Nanobody mutations against SecB

The target is the bacterial protein-export protein SecB.

Target sequence: MSDTPASPNNAAGPAGANPQNPPSLTVLAQYVKDLSFENPRAPEVYQANEAPKIDVNVDVQGRQLHTDQYEIELSVAARANQGDSAEVMFVTEATYAGIFEIKNVPKEQLEMLMLVECPRLLFPFMRQIVADATRNGNFPPLMLEPIDFMGIYIANAQRKAAAAANPQTEPAS

Starting nanobody, numbered sequentially along the chain: QVQLVESGGGLVQVGGSLRLSCVVSGSDFSKYVMGWYRQAPGKRREMVADIFRRGGTFYAGSVKGRFTISRDNAKKTSYLQMNNVKPEDTGVYYCRLYRSSDYWGQGTQVTVSS

A model of the two together, with the target as the first chain:
Amino acid sequence: MSDTPASPNNAAGPAGANPQNPPSLTVLAQYVKDLSFENPRAPEVYQANEAPKIDVNVDVQGRQLHTDQYEIELSVAARANQGDSAEVMFVTEATYAGIFEIKNVPKEQLEMLMLVECPRLLFPFMRQIVADATRNGNFPPLMLEPIDFMGIYIANAQRKAAAAANPQTEPAS
Amino acid sequence: QVQLVESGGGLVQVGGSLRLSCVVSGSDFSKYVMGWYRQAPGKRREMVADIFRRGGTFYAGSVKGRFTISRDNAKKTSYLQMNNVKPEDTGVYYCRLYRSSDYWGQGTQVTVSS
Repeated sequence: MSDTPASPNNAAGPAGANPQNPPSLTVLAQYVKDLSFENPRAPEVYQANEAPKIDVNVDVQGRQLHTDQYEIELSVAARANQGDSAEVMFVTEATYAGIFEIKNVPKEQLEMLMLVECPRLLFPFMRQIVADATRNGNFPPLMLEPIDFMGIYIANAQRKAAAAANPQTEPAS
Repeated sequence: QVQLVESGGGLVQVGGSLRLSCVVSGSDFSKYVMGWYRQAPGKRREMVADIFRRGGTFYAGSVKGRFTISRDNAKKTSYLQMNNVKPEDTGVYYCRLYRSSDYWGQGTQVTVSS
């Protein structure tokens, strides 16, 4: 009953992908897990003449929920100071997450997809969340610059490798 | 009503390590940014490290890679692990608790000797 004709191109081997189980990445859900904004010197802060000096911290966390299903969290913390002073103008924190289904991907590529590609997909939403929070604080909207998620991933992997190579791991306290 | 008490300061040799602690009472510690600042004699107070309530961190360039800030919300305590200390790390170290309010500790002296 099942007659499979010979491939007309018998001289070429396959390129590597398994056509019956192709790799895939699917976004199943996205959501804010945490959002905060503090504007503690309002309204006096609006009279400041010095431009805010803004520092931004970015963190990416991933965890497995089920077979082929992962939660990826993109966290941003931003602090605006008045010039070089310790006087805070605003503080904001946000964690934006998604549930991703990642199938048929080699183990060595899985971590990179989780910690580089997934947060790239979440980033435009995080950018809007931060911009809206700062705009609602009566500041010029903070438009996050593109984030180098590959650079973050590499730096974290280097720290993990250095910690594992240290022969004097943390002594018991 | 809010009290911040630093401890763990003292004398440390160049290249050595020291761990500072800041215990907070009278507030909901978990809602605040926790920071460490330092002041050398004749200098202005400068930021060393901050840790946000969900763990995001910032470091001064002069201490990045050598110092680590952490927090234990159950103990209402912040820590500053100071590794590979240098003479320029000498100063009074203050913990700071801020967000909607702004609180400072009394400070702890760190002296780095050769």

All structures and binding outcomes here are computed predictions, with no experimental measurements behind them.

For phenylalanine in place of the binder's Arg54, predicted binding to the target is much lower. This CDR2 arginine rests against SecB's Asp34 and makes a backbone hydrogen bond to its Glu93. With phenylalanine, the binder has no reliable placement on the target, perhaps because a large nonpolar ring suits these acidic neighbours poorly. The starting design is kept.

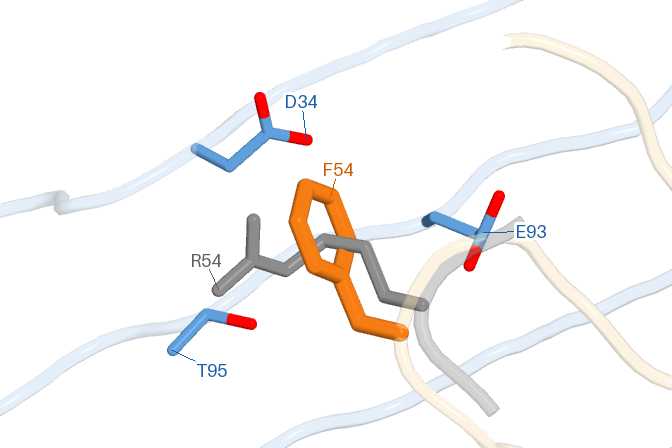
Phenylalanine (orange) in place of the binder's Arg54 (gray), with target residues Asp34, Glu93 and Thr95 in blue. Dashes in these pictures mark polar contacts in a single prediction; the text follows the consensus of the predictions, so the two can differ.

The binder bearing lysine in place of Arg99, in CDR3, is predicted to outperform the starting design by a wide margin. Arginine forms salt bridges with SecB's Glu38 and Glu93 and a hydrogen bond to its Ser36, whereas lysine only grazes the target's Glu38 and Pro40. New contacts appear around target Arg79, which gains a hydrogen bond from binder Tyr37 and packing from binder Met47 and Asp50. The local losses do not explain the gain, but the smaller positive group may let the whole nanobody settle more favorably. Lys99 is carried forward.

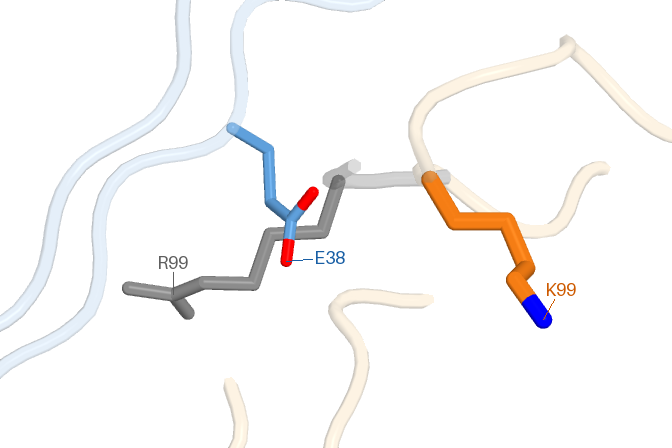
Lysine in place of Arg99 beside target Glu38, with the earlier binder superimposed on the new pose.

Histidine in place of the binder's Tyr32 likely leaves complex formation about unchanged in the prediction. The CDR1 tyrosine lies against SecB's Glu38, and histidine hydrogen-bonds to the same residue. Exchanging packing for a polar contact appears to be an even trade, and Tyr32 stays.

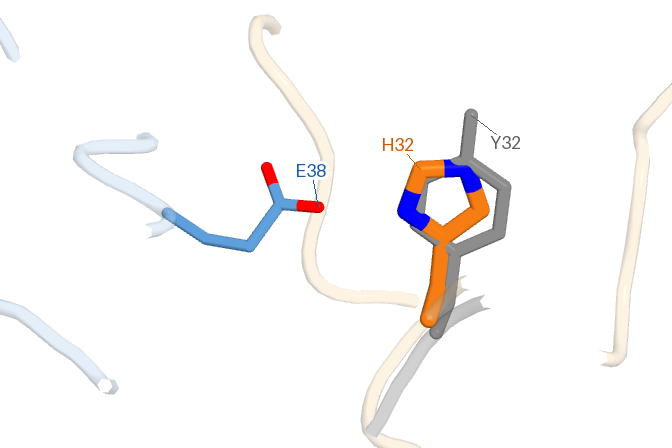
Histidine in place of Tyr32, next to target Glu38.

The candidate with isoleucine in place of Arg54 is predicted to bind worse than the best design so far. In that design, Arg54 forms a salt bridge with SecB's Glu73, hydrogen-bonds to its Ser75 and Thr95, and lies against its Glu93 and Thr95. Isoleucine keeps the backbone hydrogen bond to Glu93 and touches target Ser75 and Val76, but cannot make the polar side-chain contacts. The binder's neighbouring Arg53 also loses its hydrogen bond to target Ser36 while gaining contact with Asp34. A branched, nonpolar side chain may disturb how the loop sits on this polar patch, and the mutation is dropped.

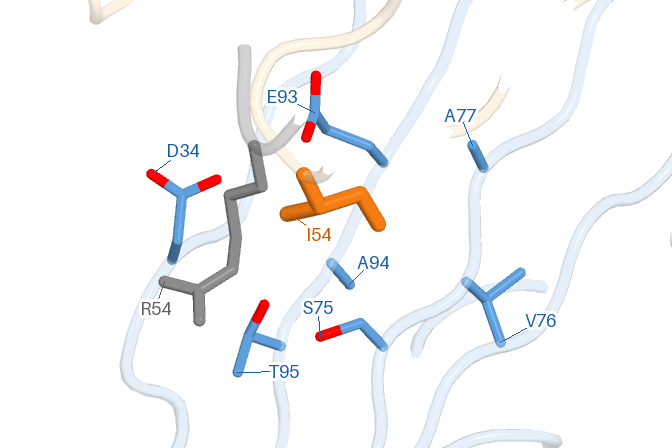
Isoleucine in place of Arg54, with target residues including Ser75, Val76, Glu93 and Thr95.

For lysine in place of the binder's Arg54, computed binding holds steady. Lysine gives up the contacts with SecB's Glu73, Ser75 and Thr95, lies against its Asp34 and Glu93, and retains the backbone hydrogen bond to Glu93. This suggests that the salt bridge to Glu73 is dispensable. The design keeps Arg54.

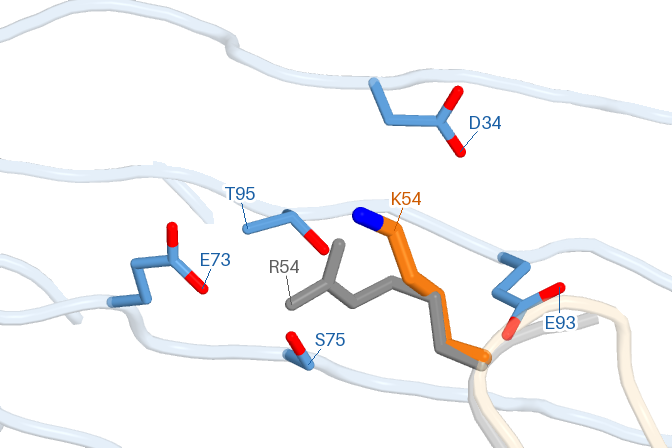
Lysine in place of Arg54, among target Asp34, Glu73, Ser75, Glu93 and Thr95.

The binder bearing arginine in place of Tyr98 is predicted to fall far short of the best design so far. This CDR3 tyrosine hydrogen-bonds to SecB's Arg79 and covers its Val88 and Val91, while the arginine candidate yields no dependable model of the complex. A positive charge is plausibly a poor match for two valines and another arginine. Tyr98 is retained.

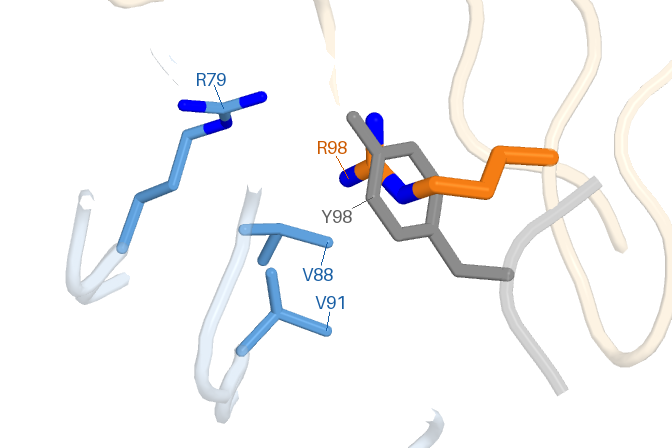
Arginine in place of Tyr98, with target Arg79, Val88 and Val91.

Tyrosine in place of the binder's Phe58 is expected to disfavor complex formation. The CDR2 phenylalanine spans two SecB strands, touching Asp55, Val56 and Asn57 on one and Ala77, Ala78 and Arg79 on the other. Tyrosine keeps only the Asp55 contact, and binder Arg54 stops packing against target Glu93. The added hydroxyl may be hard to accommodate and so displace the ring. The mutation is not kept.

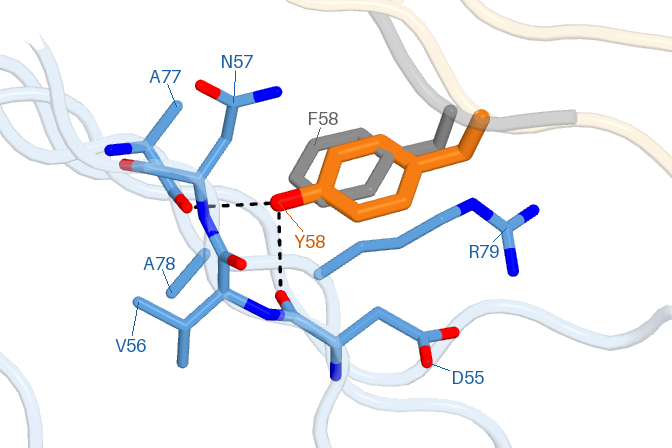
Tyrosine in place of Phe58, with target Asp55 to Asn57 and Ala77 to Arg79.

The candidate with asparagine in place of Tyr98 is modelled as binding much worse. Where tyrosine reaches SecB's Arg79, Val88 and Val91, asparagine leaves the binder's position uncertain. Its amide can form hydrogen bonds but is probably too short and polar to cover the valines, so tyrosine stays.

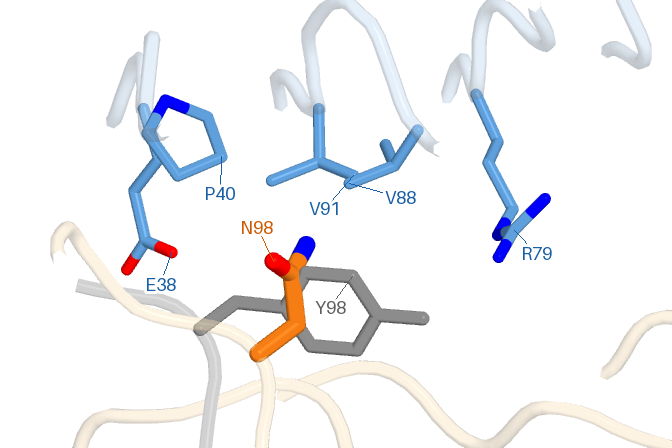
Asparagine in place of Tyr98, with target Glu38, Pro40, Arg79, Val88 and Val91.

For proline in place of the binder's Tyr98, predicted binding is far lower. No convincing bound arrangement emerges. Proline removes the ring that meets the target's valines and the hydroxyl available to its Arg79, and its constrained backbone may also distort CDR3. The candidate is set aside.

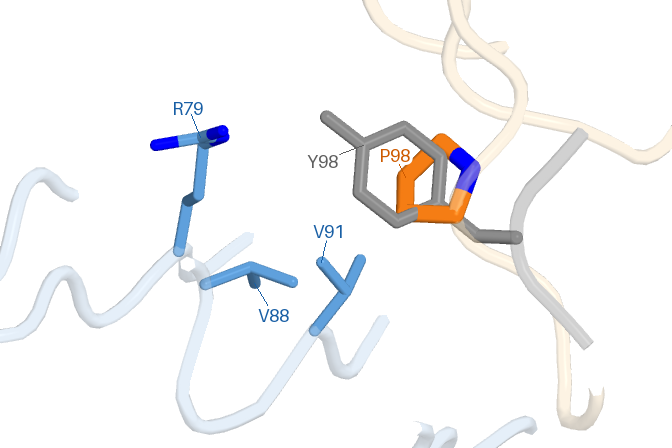
Proline in place of Tyr98, shown with target Arg79, Val88 and Val91.

The binder bearing leucine in place of Lys99 greatly underperforms the best design so far in the prediction. Lysine only brushes SecB's Glu38 and Pro40, yet the leucine candidate cannot be placed with confidence, so direct contacts do not account for the size of the loss. A positive or at least polar side chain may be needed near the acidic Glu38, something both lysine and the original arginine supply. Lys99 remains.

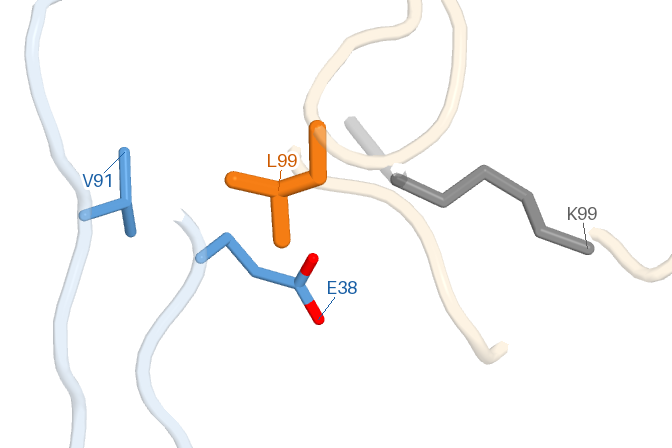
Leucine in place of Lys99, with target Glu38 and Val91.

Glycine in place of the binder's Arg54 is expected to leave complex formation largely unaffected. The contacts with SecB's Glu73, Ser75 and Thr95 disappear, leaving just the backbone hydrogen bond to its Glu93. Since removing the side chain costs so little, phenylalanine and isoleucine probably suffer from the nonpolar bulk they add. Arg54 stays.

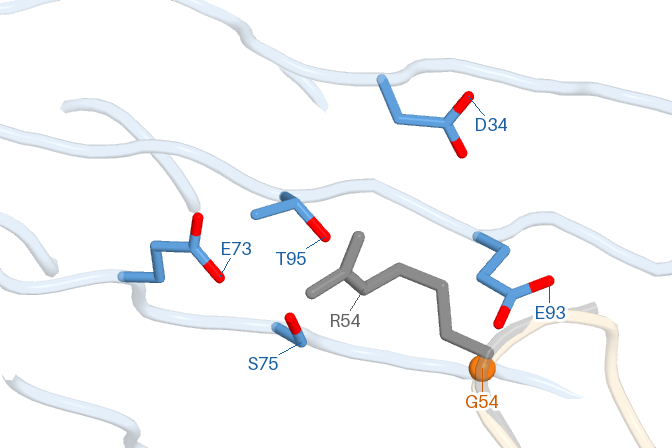
Glycine in place of Arg54, with target Asp34, Glu73, Ser75, Glu93 and Thr95.

The candidate with histidine in place of Tyr98 is predicted to bind far worse. Although histidine is aromatic, it gives no trustworthy structure of the complex. Its smaller, more polar ring presumably cannot both cover SecB's Val88 and Val91 and reach its Arg79 as tyrosine does. The mutation is discarded.

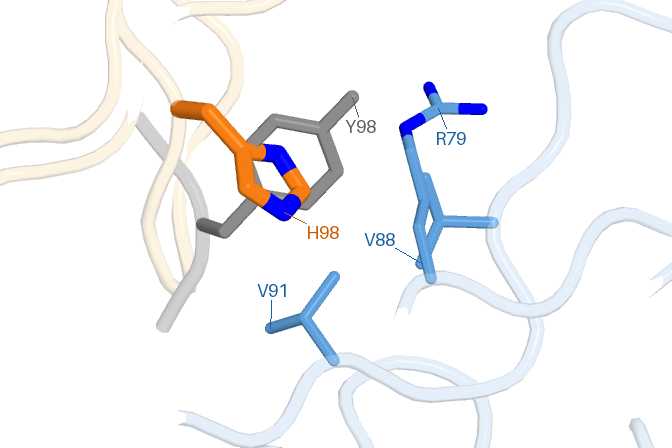
Histidine in place of Tyr98, alongside target Arg79, Val88 and Val91.

For glutamine in place of the binder's Arg54, modelled binding is about the same. Glutamine trades arginine's contacts with SecB's Glu73, Ser75 and Thr95 for a hydrogen bond to its Asp34, and keeps both the packing and the backbone hydrogen bond at Glu93. A neutral polar side chain thus seems to serve as well as a charged one. The best design so far is unchanged.

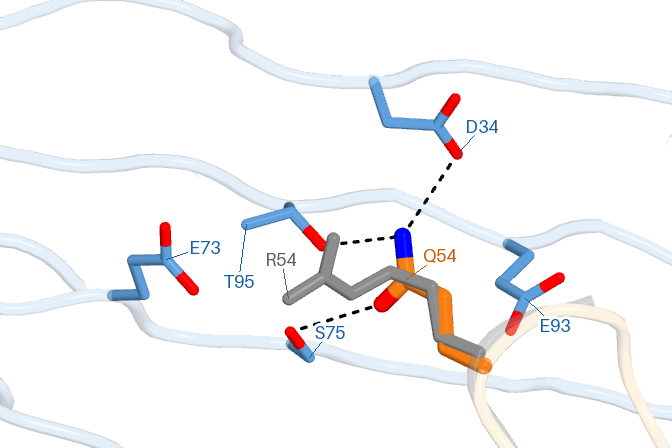
Glutamine in place of Arg54, amid target Asp34, Glu73, Ser75, Glu93 and Thr95.

The binder bearing leucine in place of Ser100 is predicted to underperform the best design so far. This CDR3 serine makes only glancing contact with SecB's Glu38 and Pro40, and leucine merely skims Glu38. These contacts explain little, though a nonpolar side chain left mostly exposed at the rim could be a liability. Ser100 is kept.

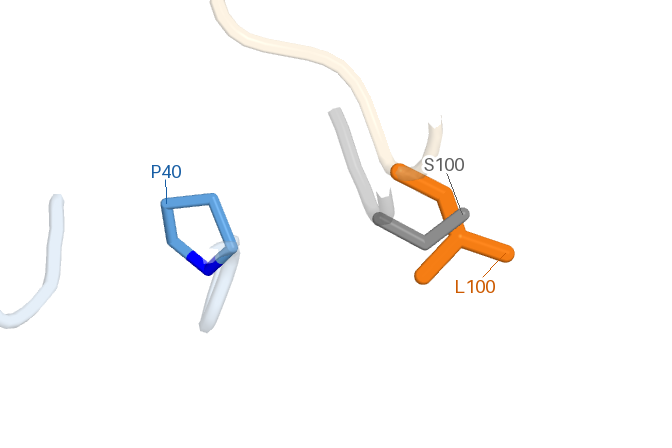
Leucine in place of Ser100, near target Pro40.

Serine in place of the binder's Tyr98 is expected to strongly disfavor complex formation. The binder finds no well-defined position on SecB. Serine has a hydroxyl but lacks tyrosine's reach toward target Arg79 and its broad surface for Val88 and Val91, which suggests that a hydroxyl alone is not enough. Tyr98 stays.

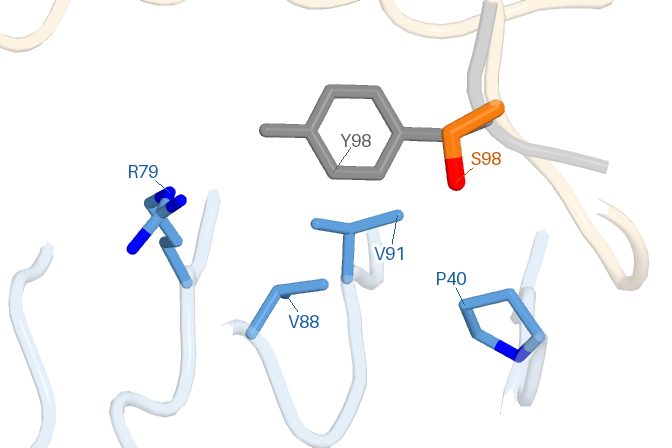
Serine in place of Tyr98, overlaid on the earlier design's pose, with target Pro40, Arg79, Val88 and Val91.

The candidate with alanine in place of Gly56 is predicted to bind the target better. The CDR2 glycine hardly reaches SecB's Asn57, whereas alanine packs against it. The added methyl group probably fills a small gap, and it may also steady the loop. Ala56 joins Lys99 in the best design so far.

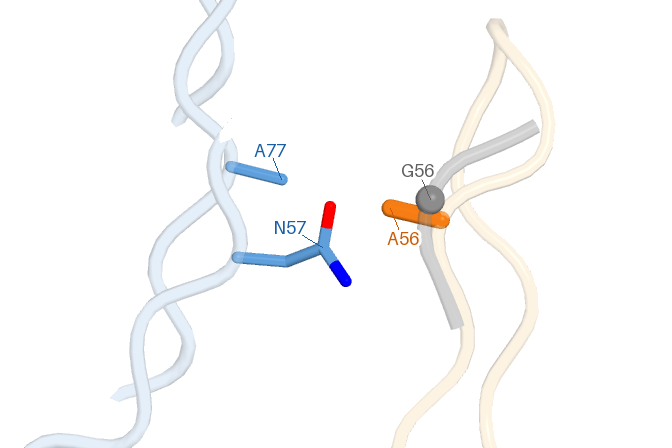
Alanine in place of Gly56, with target Asn57 and Ala77.

For isoleucine in place of the binder's Phe58, predicted binding is higher than for the best design so far. Isoleucine keeps the contacts with SecB's Asp55 and Val56 and gives up those with its Asn57 and Arg79. Elsewhere, binder Tyr37 switches its hydrogen bond from target Arg79 to Asn81, and binder Arg45 and Arg54 gain packing against target Ala86 and Asp34, respectively. Binder Met47 loses contact with Ala86, as does binder Phe52 with Arg79. Tyrosine also sheds contacts at this position and fares worse, so the benefit may come from a more compact side chain letting the interface resettle. Ile58 is carried forward.

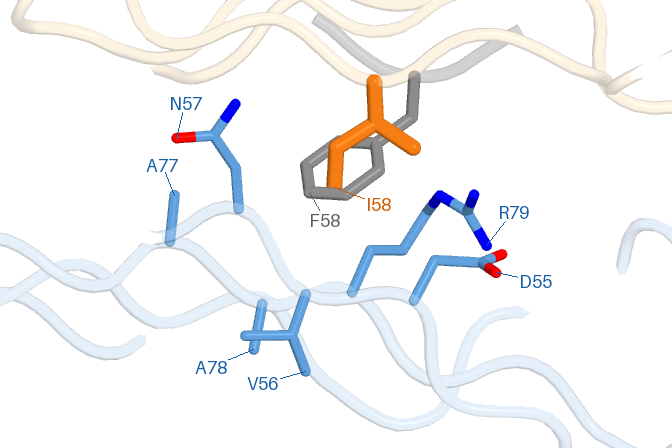
Isoleucine in place of Phe58, with target Asp55 to Asn57 and Ala77 to Arg79.

The best design overall combines Ala56, Ile58 and Lys99. It is predicted to bind far better than the starting nanobody, and its interface is modelled with confidence.

Final sequence: QVQLVESGGGLVQVGGSLRLSCVVSGSDFSKYVMGWYRQAPGKRREMVADIFRRGATIYAGSVKGRFTISRDNAKKTSYLQMNNVKPEDTGVYYCRLYKSSDYWGQGTQVTVSS

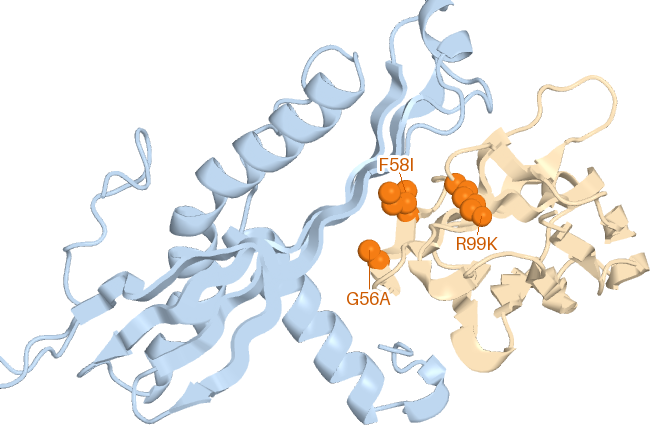
The whole final complex, with SecB in pale blue, the nanobody in pale orange and the side chains that differ from the start as orange spheres.

The predictions favor a binder that lays CDR2 across SecB's strands and sets Tyr98 against the target's Arg79, Val88 and Val91. That tyrosine is best left alone, since arginine, asparagine, proline, histidine and serine all sharply reduce predicted binding. In CDR2, binder Asp50 pairs with target Arg79, binder Arg53 pairs with target Asp34 and Glu93, binder Phe52 covers target Ala77 and Ala78, and binder Thr57 makes a backbone hydrogen bond to target Asn57. Framework residues and the binder's Arg96 meet the SecB loop around Ala86. No candidate changes these supporting residues, so their importance is inferred from the structure alone.

Among the binder positions that respond to mutation, the predictions favor alanine over glycine at 56, compact nonpolar isoleucine over either aromatic side chain at 58, and lysine over arginine at 99. Position 32 accepts tyrosine or histidine, and position 54 accepts arginine, lysine, glutamine or glycine, each keeping the backbone hydrogen bond to target Glu93. The models argue against tyrosine at 58 and against nonpolar bulk near SecB's acidic residues, namely phenylalanine or isoleucine at 54 and leucine at 99 or 100.